The target is a DUF2283 domain-containing protein from an unclassified member of the Spirochaetota, possibly one domain of the full protein. The binder is a nanobody, numbered sequentially along its chain rather than by an antibody scheme.

Target sequence: MKNLIIRDDQISLDFAVIEGEDFNSLIYAEQKGVGQNIDAMDEKGNTLTLRIDSIIDGRMVVQITEMIPPAKKPRA

Starting nanobody: QVQLVESGGGLVQAGGSLRLSCAASGSTGNIRLTGWYRQAPGKQRELVAAILYNMPPLYADSVKGRFTLSRDNAKNTVYLQMNSLKPEDTAVYYCNVRTLREYWGQGTQVTVSS

The site on the target runs from helical Asp9 and Gln10, through a loop carrying Ser12, Leu13 and Asp14, onto a strand with Phe15 and Val17. It also takes in the strands and turn from Arg51 to Gln63, including Asp53, Ile56, Arg59 and Val61. All structures and binding effects described here come from computer prediction, not laboratory measurement. Each variant is made from, and compared with, the parent sequence, the best design up to that point.

## Variant 1: L52N

The binder's Leu52, in CDR2, rests against target Ser12, Phe15, Val17 and Val61. L52N scores far below the parent sequence, and the model cannot place the nanobody reliably. Asparagine is similar in size, but its amide is probably costly to bury on such a nonpolar patch.

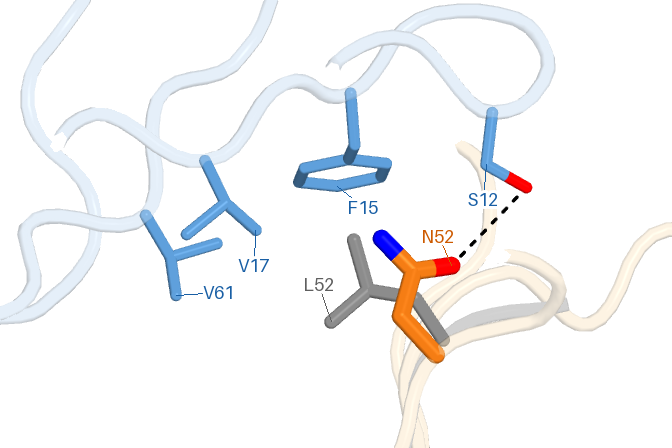
L52N with target Ser12, Phe15, Val17 and Val61; close-ups show the old side chain in gray, the new one in orange and the target in blue. The close-ups each come from a single predicted structure, whose polar contacts are dashed; only those that persist from model to model count as bonds in the text.

## Variant 2: Y53F

Y53F removes the hydroxyl from the binder's Tyr53, a CDR2 residue that touches target Leu13 and makes a backbone hydrogen bond to Ser12. The substitution is predicted to be strongly deleterious, leaving the binding mode uncertain. The contacts do not explain this, since a backbone bond needs no hydroxyl.

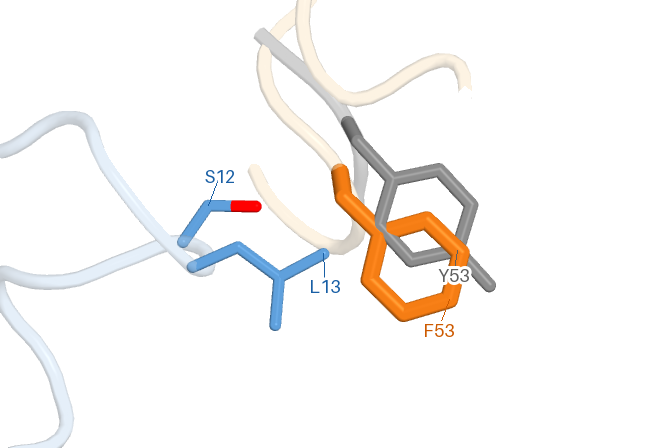
Y53F beside target Ser12 and Leu13.

## Variant 3: L58F

Also in CDR2, the binder's Leu58 lies against target Val17, Ile56 and Arg59. With L58F the modelled interaction gets weaker, and no dependable pose emerges. Phenylalanine is still hydrophobic, so the likely difficulty is fitting a flat, larger ring where a branched chain sat.

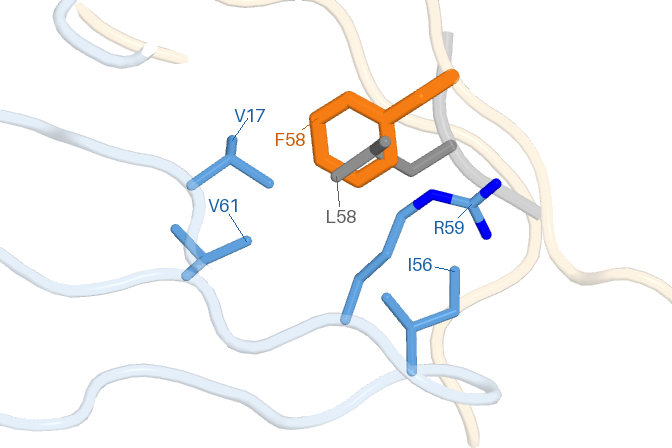
L58F among target Val17, Ile56, Arg59 and Val61.

## Variant 4: R98M

The binder's Arg98, in CDR3, forms a salt bridge with target Asp53. R98M falls far below the parent sequence in score, with no trustworthy docked structure. Methionine is long and flexible too, but probably leaves the carboxylate without a hydrogen-bond donor.

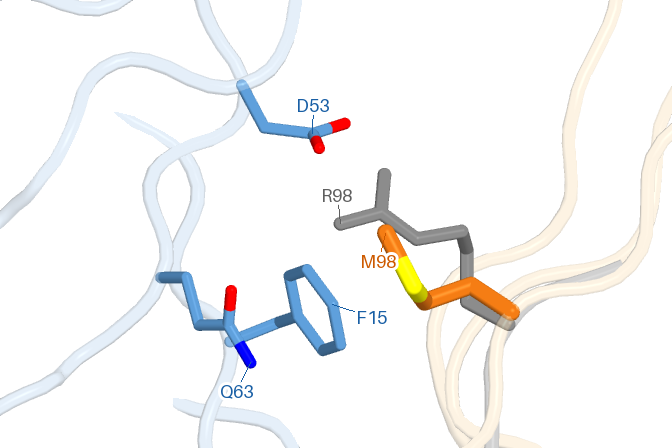
R98M, laid onto the parent's pose, with target Phe15, Asp53 and Gln63.

## Variant 5: R32M

In CDR1, the binder's Arg32 lies along target Leu13 and Phe15 and pairs its charge with Asp14. The modelled interaction becomes much weaker with R32M, and the nanobody's position is unresolved. Methionine can mimic arginine's nonpolar stem, which points to the lost polar tip as the cause.

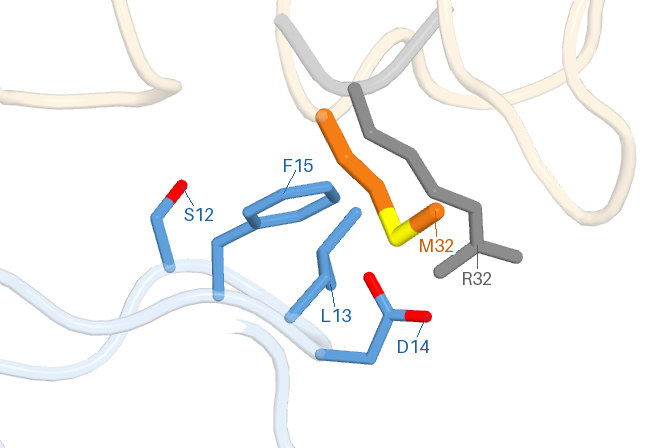
R32M near target Ser12, Leu13, Asp14 and Phe15.

## Variant 6: M55S

M55S shortens the binder's Met55, a CDR2 residue touching target Gln10, Ser12 and Val17. It is predicted to be highly deleterious, and the complex is not modelled with confidence. Serine is probably too short and polar to cover the same surface.

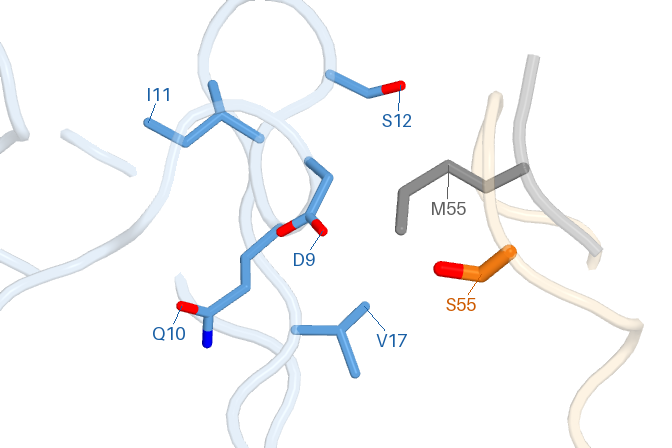
M55S with target Asp9 to Ser12 and Val17.

## Variant 7: M55T

M55T puts a branched side chain in place of the same methionine, beside target Gln10, Ser12 and Val17. This variant scores far below the parent sequence and also lacks a reliable pose. Threonine's extra methyl group does not appear to make up for methionine's reach.

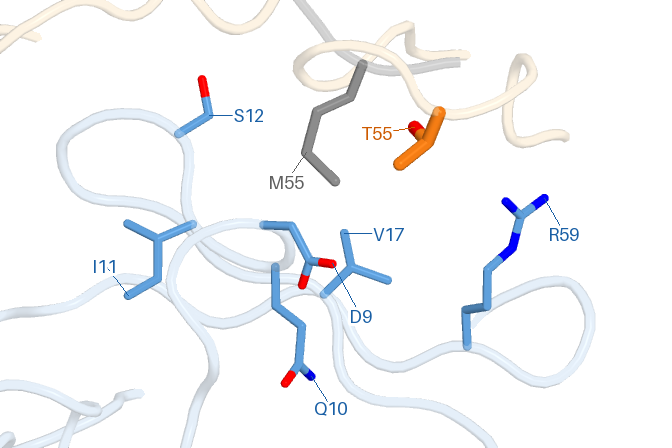
M55T with target Asp9 to Ser12, Val17 and Arg59.

## Variant 8: Y59V

The binder's Tyr59, at the end of CDR2, only grazes target Ile56 and Arg59. Y59V is predicted to be beneficial and joins the parent sequence. The new valine makes a backbone hydrogen bond to target Arg59. Valine favors an extended backbone, so it may help by positioning the main chain.

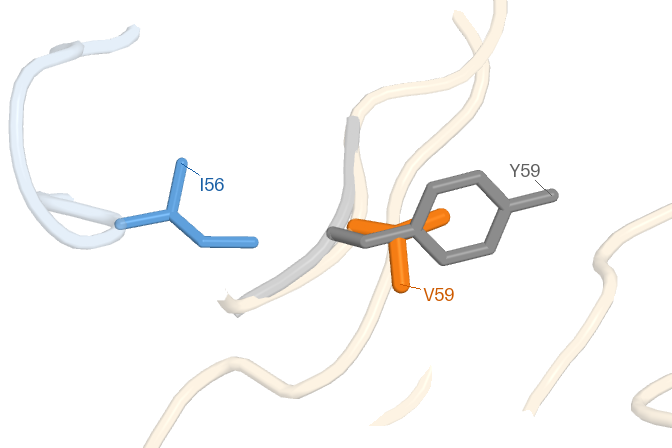
Y59V next to target Ile56.

## Variant 9: N30I

Asn30, in the binder's CDR1, has no lasting contact with the target. N30I scores above the parent sequence and is carried forward alongside Y59V. The isoleucine just brushes target Leu13. A little hydrophobic contact or a change in loop shape could contribute, but so light a touch does not fully explain the gain.

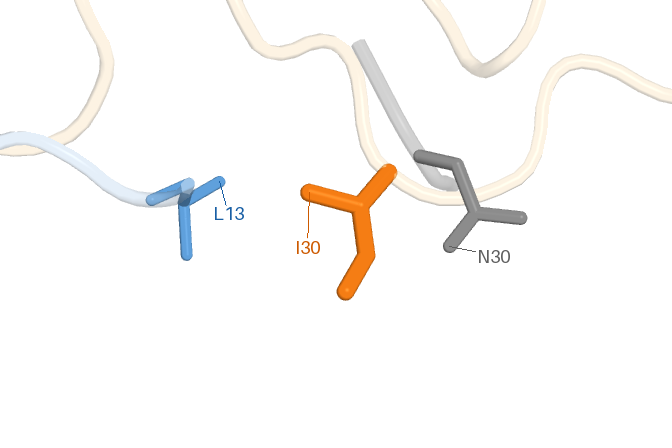
N30I next to target Leu13.

## Variant 10: L58D

In the current parent sequence, the binder's Leu58 contacts target Val17 and Ile56. L58D makes the modelled interaction much weaker, with no settled pose. A carboxylate would have to shed water against two aliphatic side chains, a cost that nearby target Arg59 apparently cannot repay.

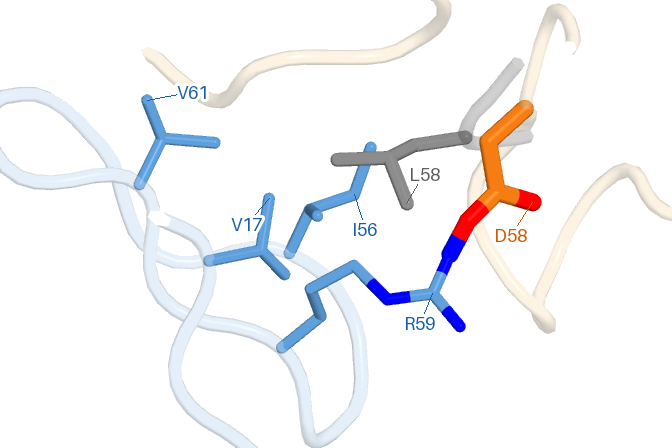
L58D among target Val17, Ile56, Arg59 and Val61.

## Variant 11: L52W

L52W enlarges the binder's Leu52, which sits on target Ser12, Phe15, Val17 and Val61. The prediction is strongly deleterious, and the docking becomes unreliable. The indole is probably too bulky, suggesting that this patch selects for size as well as hydrophobicity.

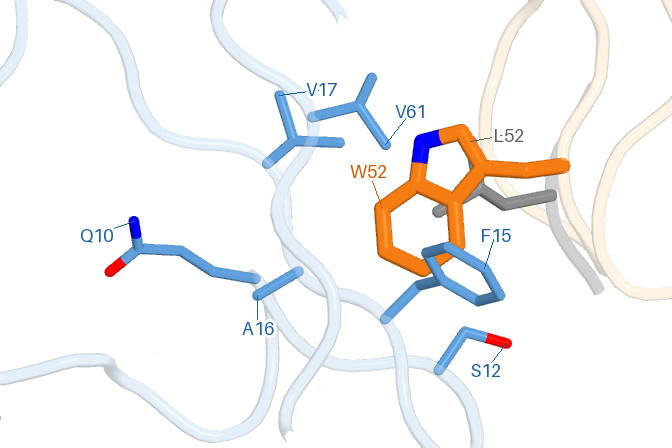
L52W with target Gln10, Ser12, Phe15, Ala16, Val17 and Val61.

## Variant 12: L58Y

L58Y brings a phenol to where the binder's Leu58 meets target Val17 and Ile56. It scores far below the parent sequence, and the model finds no convincing arrangement. As with phenylalanine, the ring probably fits poorly, and the hydroxyl may add a burial cost.

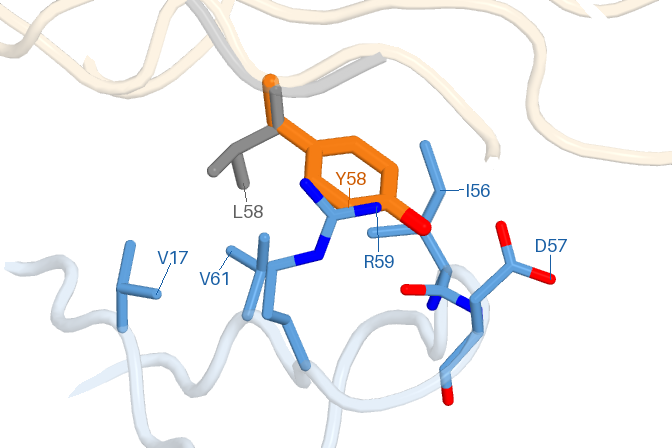
L58Y, laid onto the parent's pose, with target Val17, Ile56, Asp57, Arg59 and Val61.

## Variant 13: L58S

L58S swaps that same leucine, against target Val17 and Ile56, for a small polar residue. The modelled interaction weakens sharply and the pose is again uncertain. Serine likely leaves the nonpolar surface uncovered. With aromatic, charged and small replacements all faring worse, leucine seems to supply both the shape and the chemistry needed.

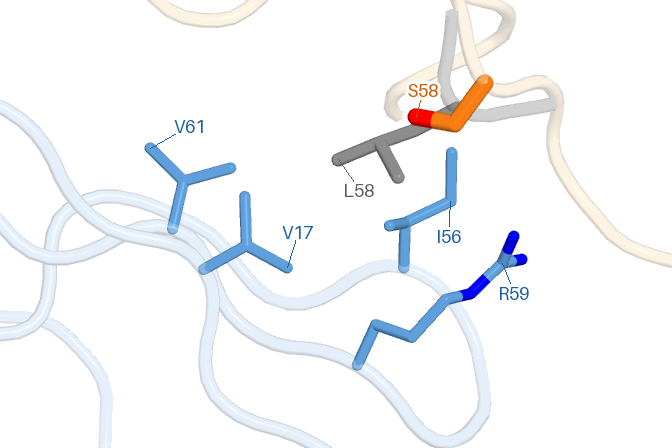
L58S, laid onto the parent's pose, with target Val17, Ile56, Arg59 and Val61.

## Variant 14: Y53I

Y53I removes the ring from the binder's Tyr53, which contacts target Leu13 and bonds to Ser12 through the backbone. It is predicted to be neutral, so the parent sequence stands. Isoleucine keeps both interactions, although the binder's Leu52 loses touch with target Val17. Neither ring nor hydroxyl seems essential, which leaves the phenylalanine result unexplained.

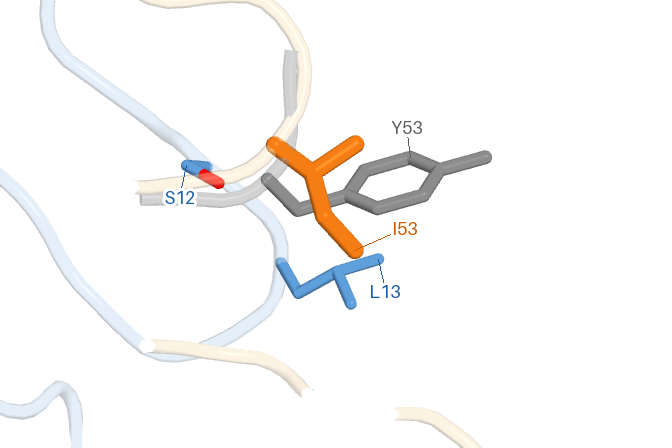
Y53I beside target Ser12 and Leu13.

## Variant 15: R32N

R32N shortens and neutralizes the binder's Arg32, the partner of target Leu13, Asp14 and Phe15. The variant scores below the parent sequence. Asparagine still touches Leu13 and Phe15, and a hydrogen bond to Asp14 replaces the salt bridge. A neutral donor appears to be only a partial substitute for the charge.

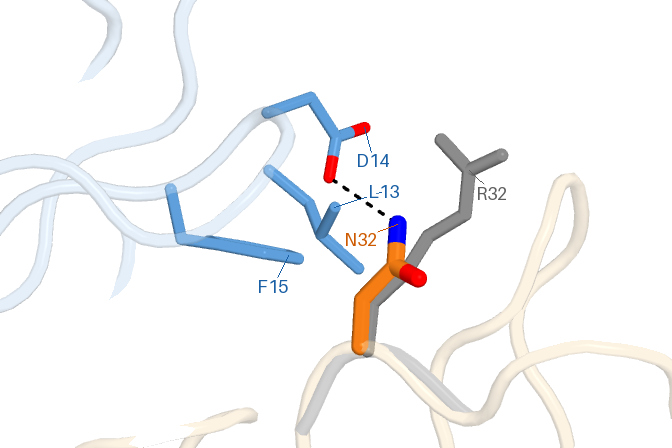
R32N with target Leu13, Asp14 and Phe15.

## Variant 16: Y53H

Y53H places a smaller, polar ring at the binder's Tyr53, next to target Ser12 and Leu13. The modelled interaction is essentially unchanged, and tyrosine stays. Histidine preserves the backbone bond to Ser12 and the contact with Leu13. The main chain may matter most here, though that cannot account for phenylalanine.

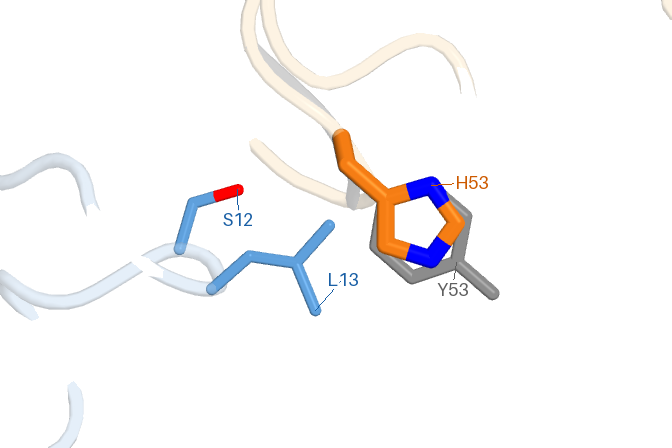
Y53H beside target Ser12 and Leu13.

## Variant 17: R32Y

R32Y puts an aromatic residue where the binder's Arg32 contacts target Leu13 and Phe15 and forms a salt bridge with Asp14. It is predicted to be severely deleterious. Tyrosine touches all three but makes no hydrogen bond to Asp14. The results at this position suggest an order: a salt bridge, then a neutral hydrogen bond, then packing alone.

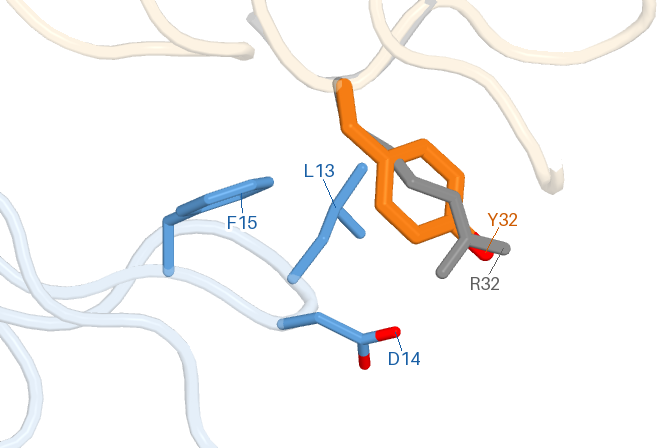
R32Y with target Leu13, Asp14 and Phe15.

## Variant 18: R98Y

In the current parent sequence, the binder's Arg98 touches target Phe15 as well as pairing with Asp53. With R98Y the modelled interaction gets stronger, and the substitution is kept. Tyrosine lies against both residues and hydrogen-bonds to Asp53. Together with the methionine result, this suggests that Asp53 needs a donor but not necessarily a positive charge.

Other contacts shift too. The binder's Leu33 gains contact with target Val61 and its Leu52 with Ala16, while its Met55 leaves Val17. The binder's Asp61 loses a salt bridge to target Arg59, and its Glu102 now sits near the like charge of Asp53. The gain may therefore partly reflect a resettled interface.

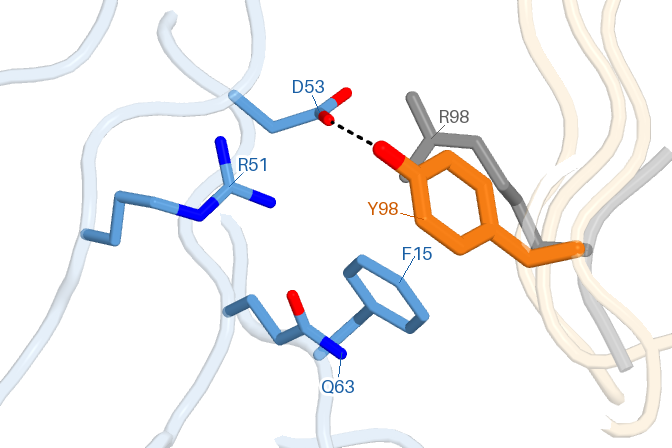
R98Y with target Phe15, Arg51, Asp53 and Gln63.

## Variant 19: L52E

The binder's Leu52 now contacts target Ser12, Phe15, Ala16, Val17 and Val61. L52E scores far below the parent sequence, without a credible pose. Burying a charge on this largely nonpolar surface is the likely penalty.

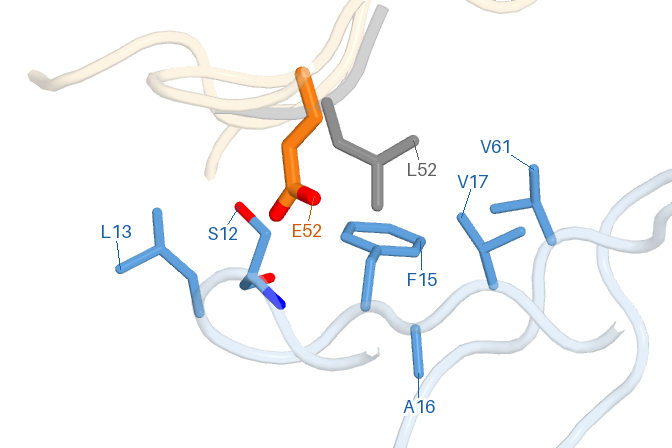
L52E, laid onto the parent's pose, with target Ser12, Leu13, Phe15, Ala16, Val17 and Val61.

## The resulting design

The best design carries N30I+Y59V+R98Y. It scores far above the starting nanobody, although its predicted interface is only moderately confident.

Final sequence: QVQLVESGGGLVQAGGSLRLSCAASGSTGIIRLTGWYRQAPGKQRELVAAILYNMPPLVADSVKGRFTLSRDNAKNTVYLQMNSLKPEDTAVYYCNVYTLREYWGQGTQVTVSS

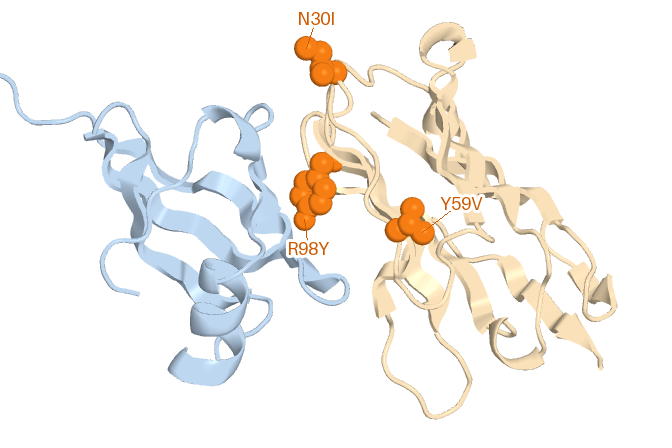
The whole final complex, with the target pale blue, the binder pale orange and the substituted side chains as orange spheres.

## What the predictions favor

The predictions favor medium-sized aliphatic side chains over the target's hydrophobic strand surface. The binder's Leu52 covers Phe15, Val17 and Val61, and its Leu58 covers Val17 and Ile56. Aromatic, polar and charged replacements are predicted to be deleterious at both. Binder position 55, beside target Ser12, prefers methionine to short hydroxyl-bearing residues.

The two target aspartates differ in their modelled preferences. Asp14 is best served by the charge of the binder's Arg32, whereas Asp53 favors Tyr98, which combines a hydrogen bond with a ring against target Phe15. Replacements that leave either aspartate without a polar bond should be avoided.

At the edges, the predictions favor isoleucine at binder position 30 and valine at 59, with backbone hydrogen bonds from binder 59 to target Arg59 and from binder 53 to target Ser12. Position 53 accepts tyrosine, isoleucine or histidine, but not phenylalanine. The binder's Asp61 and Glu102 remain close to target Asp57 and Asp53 respectively, and whether relieving those like-charge pairs would help is untested.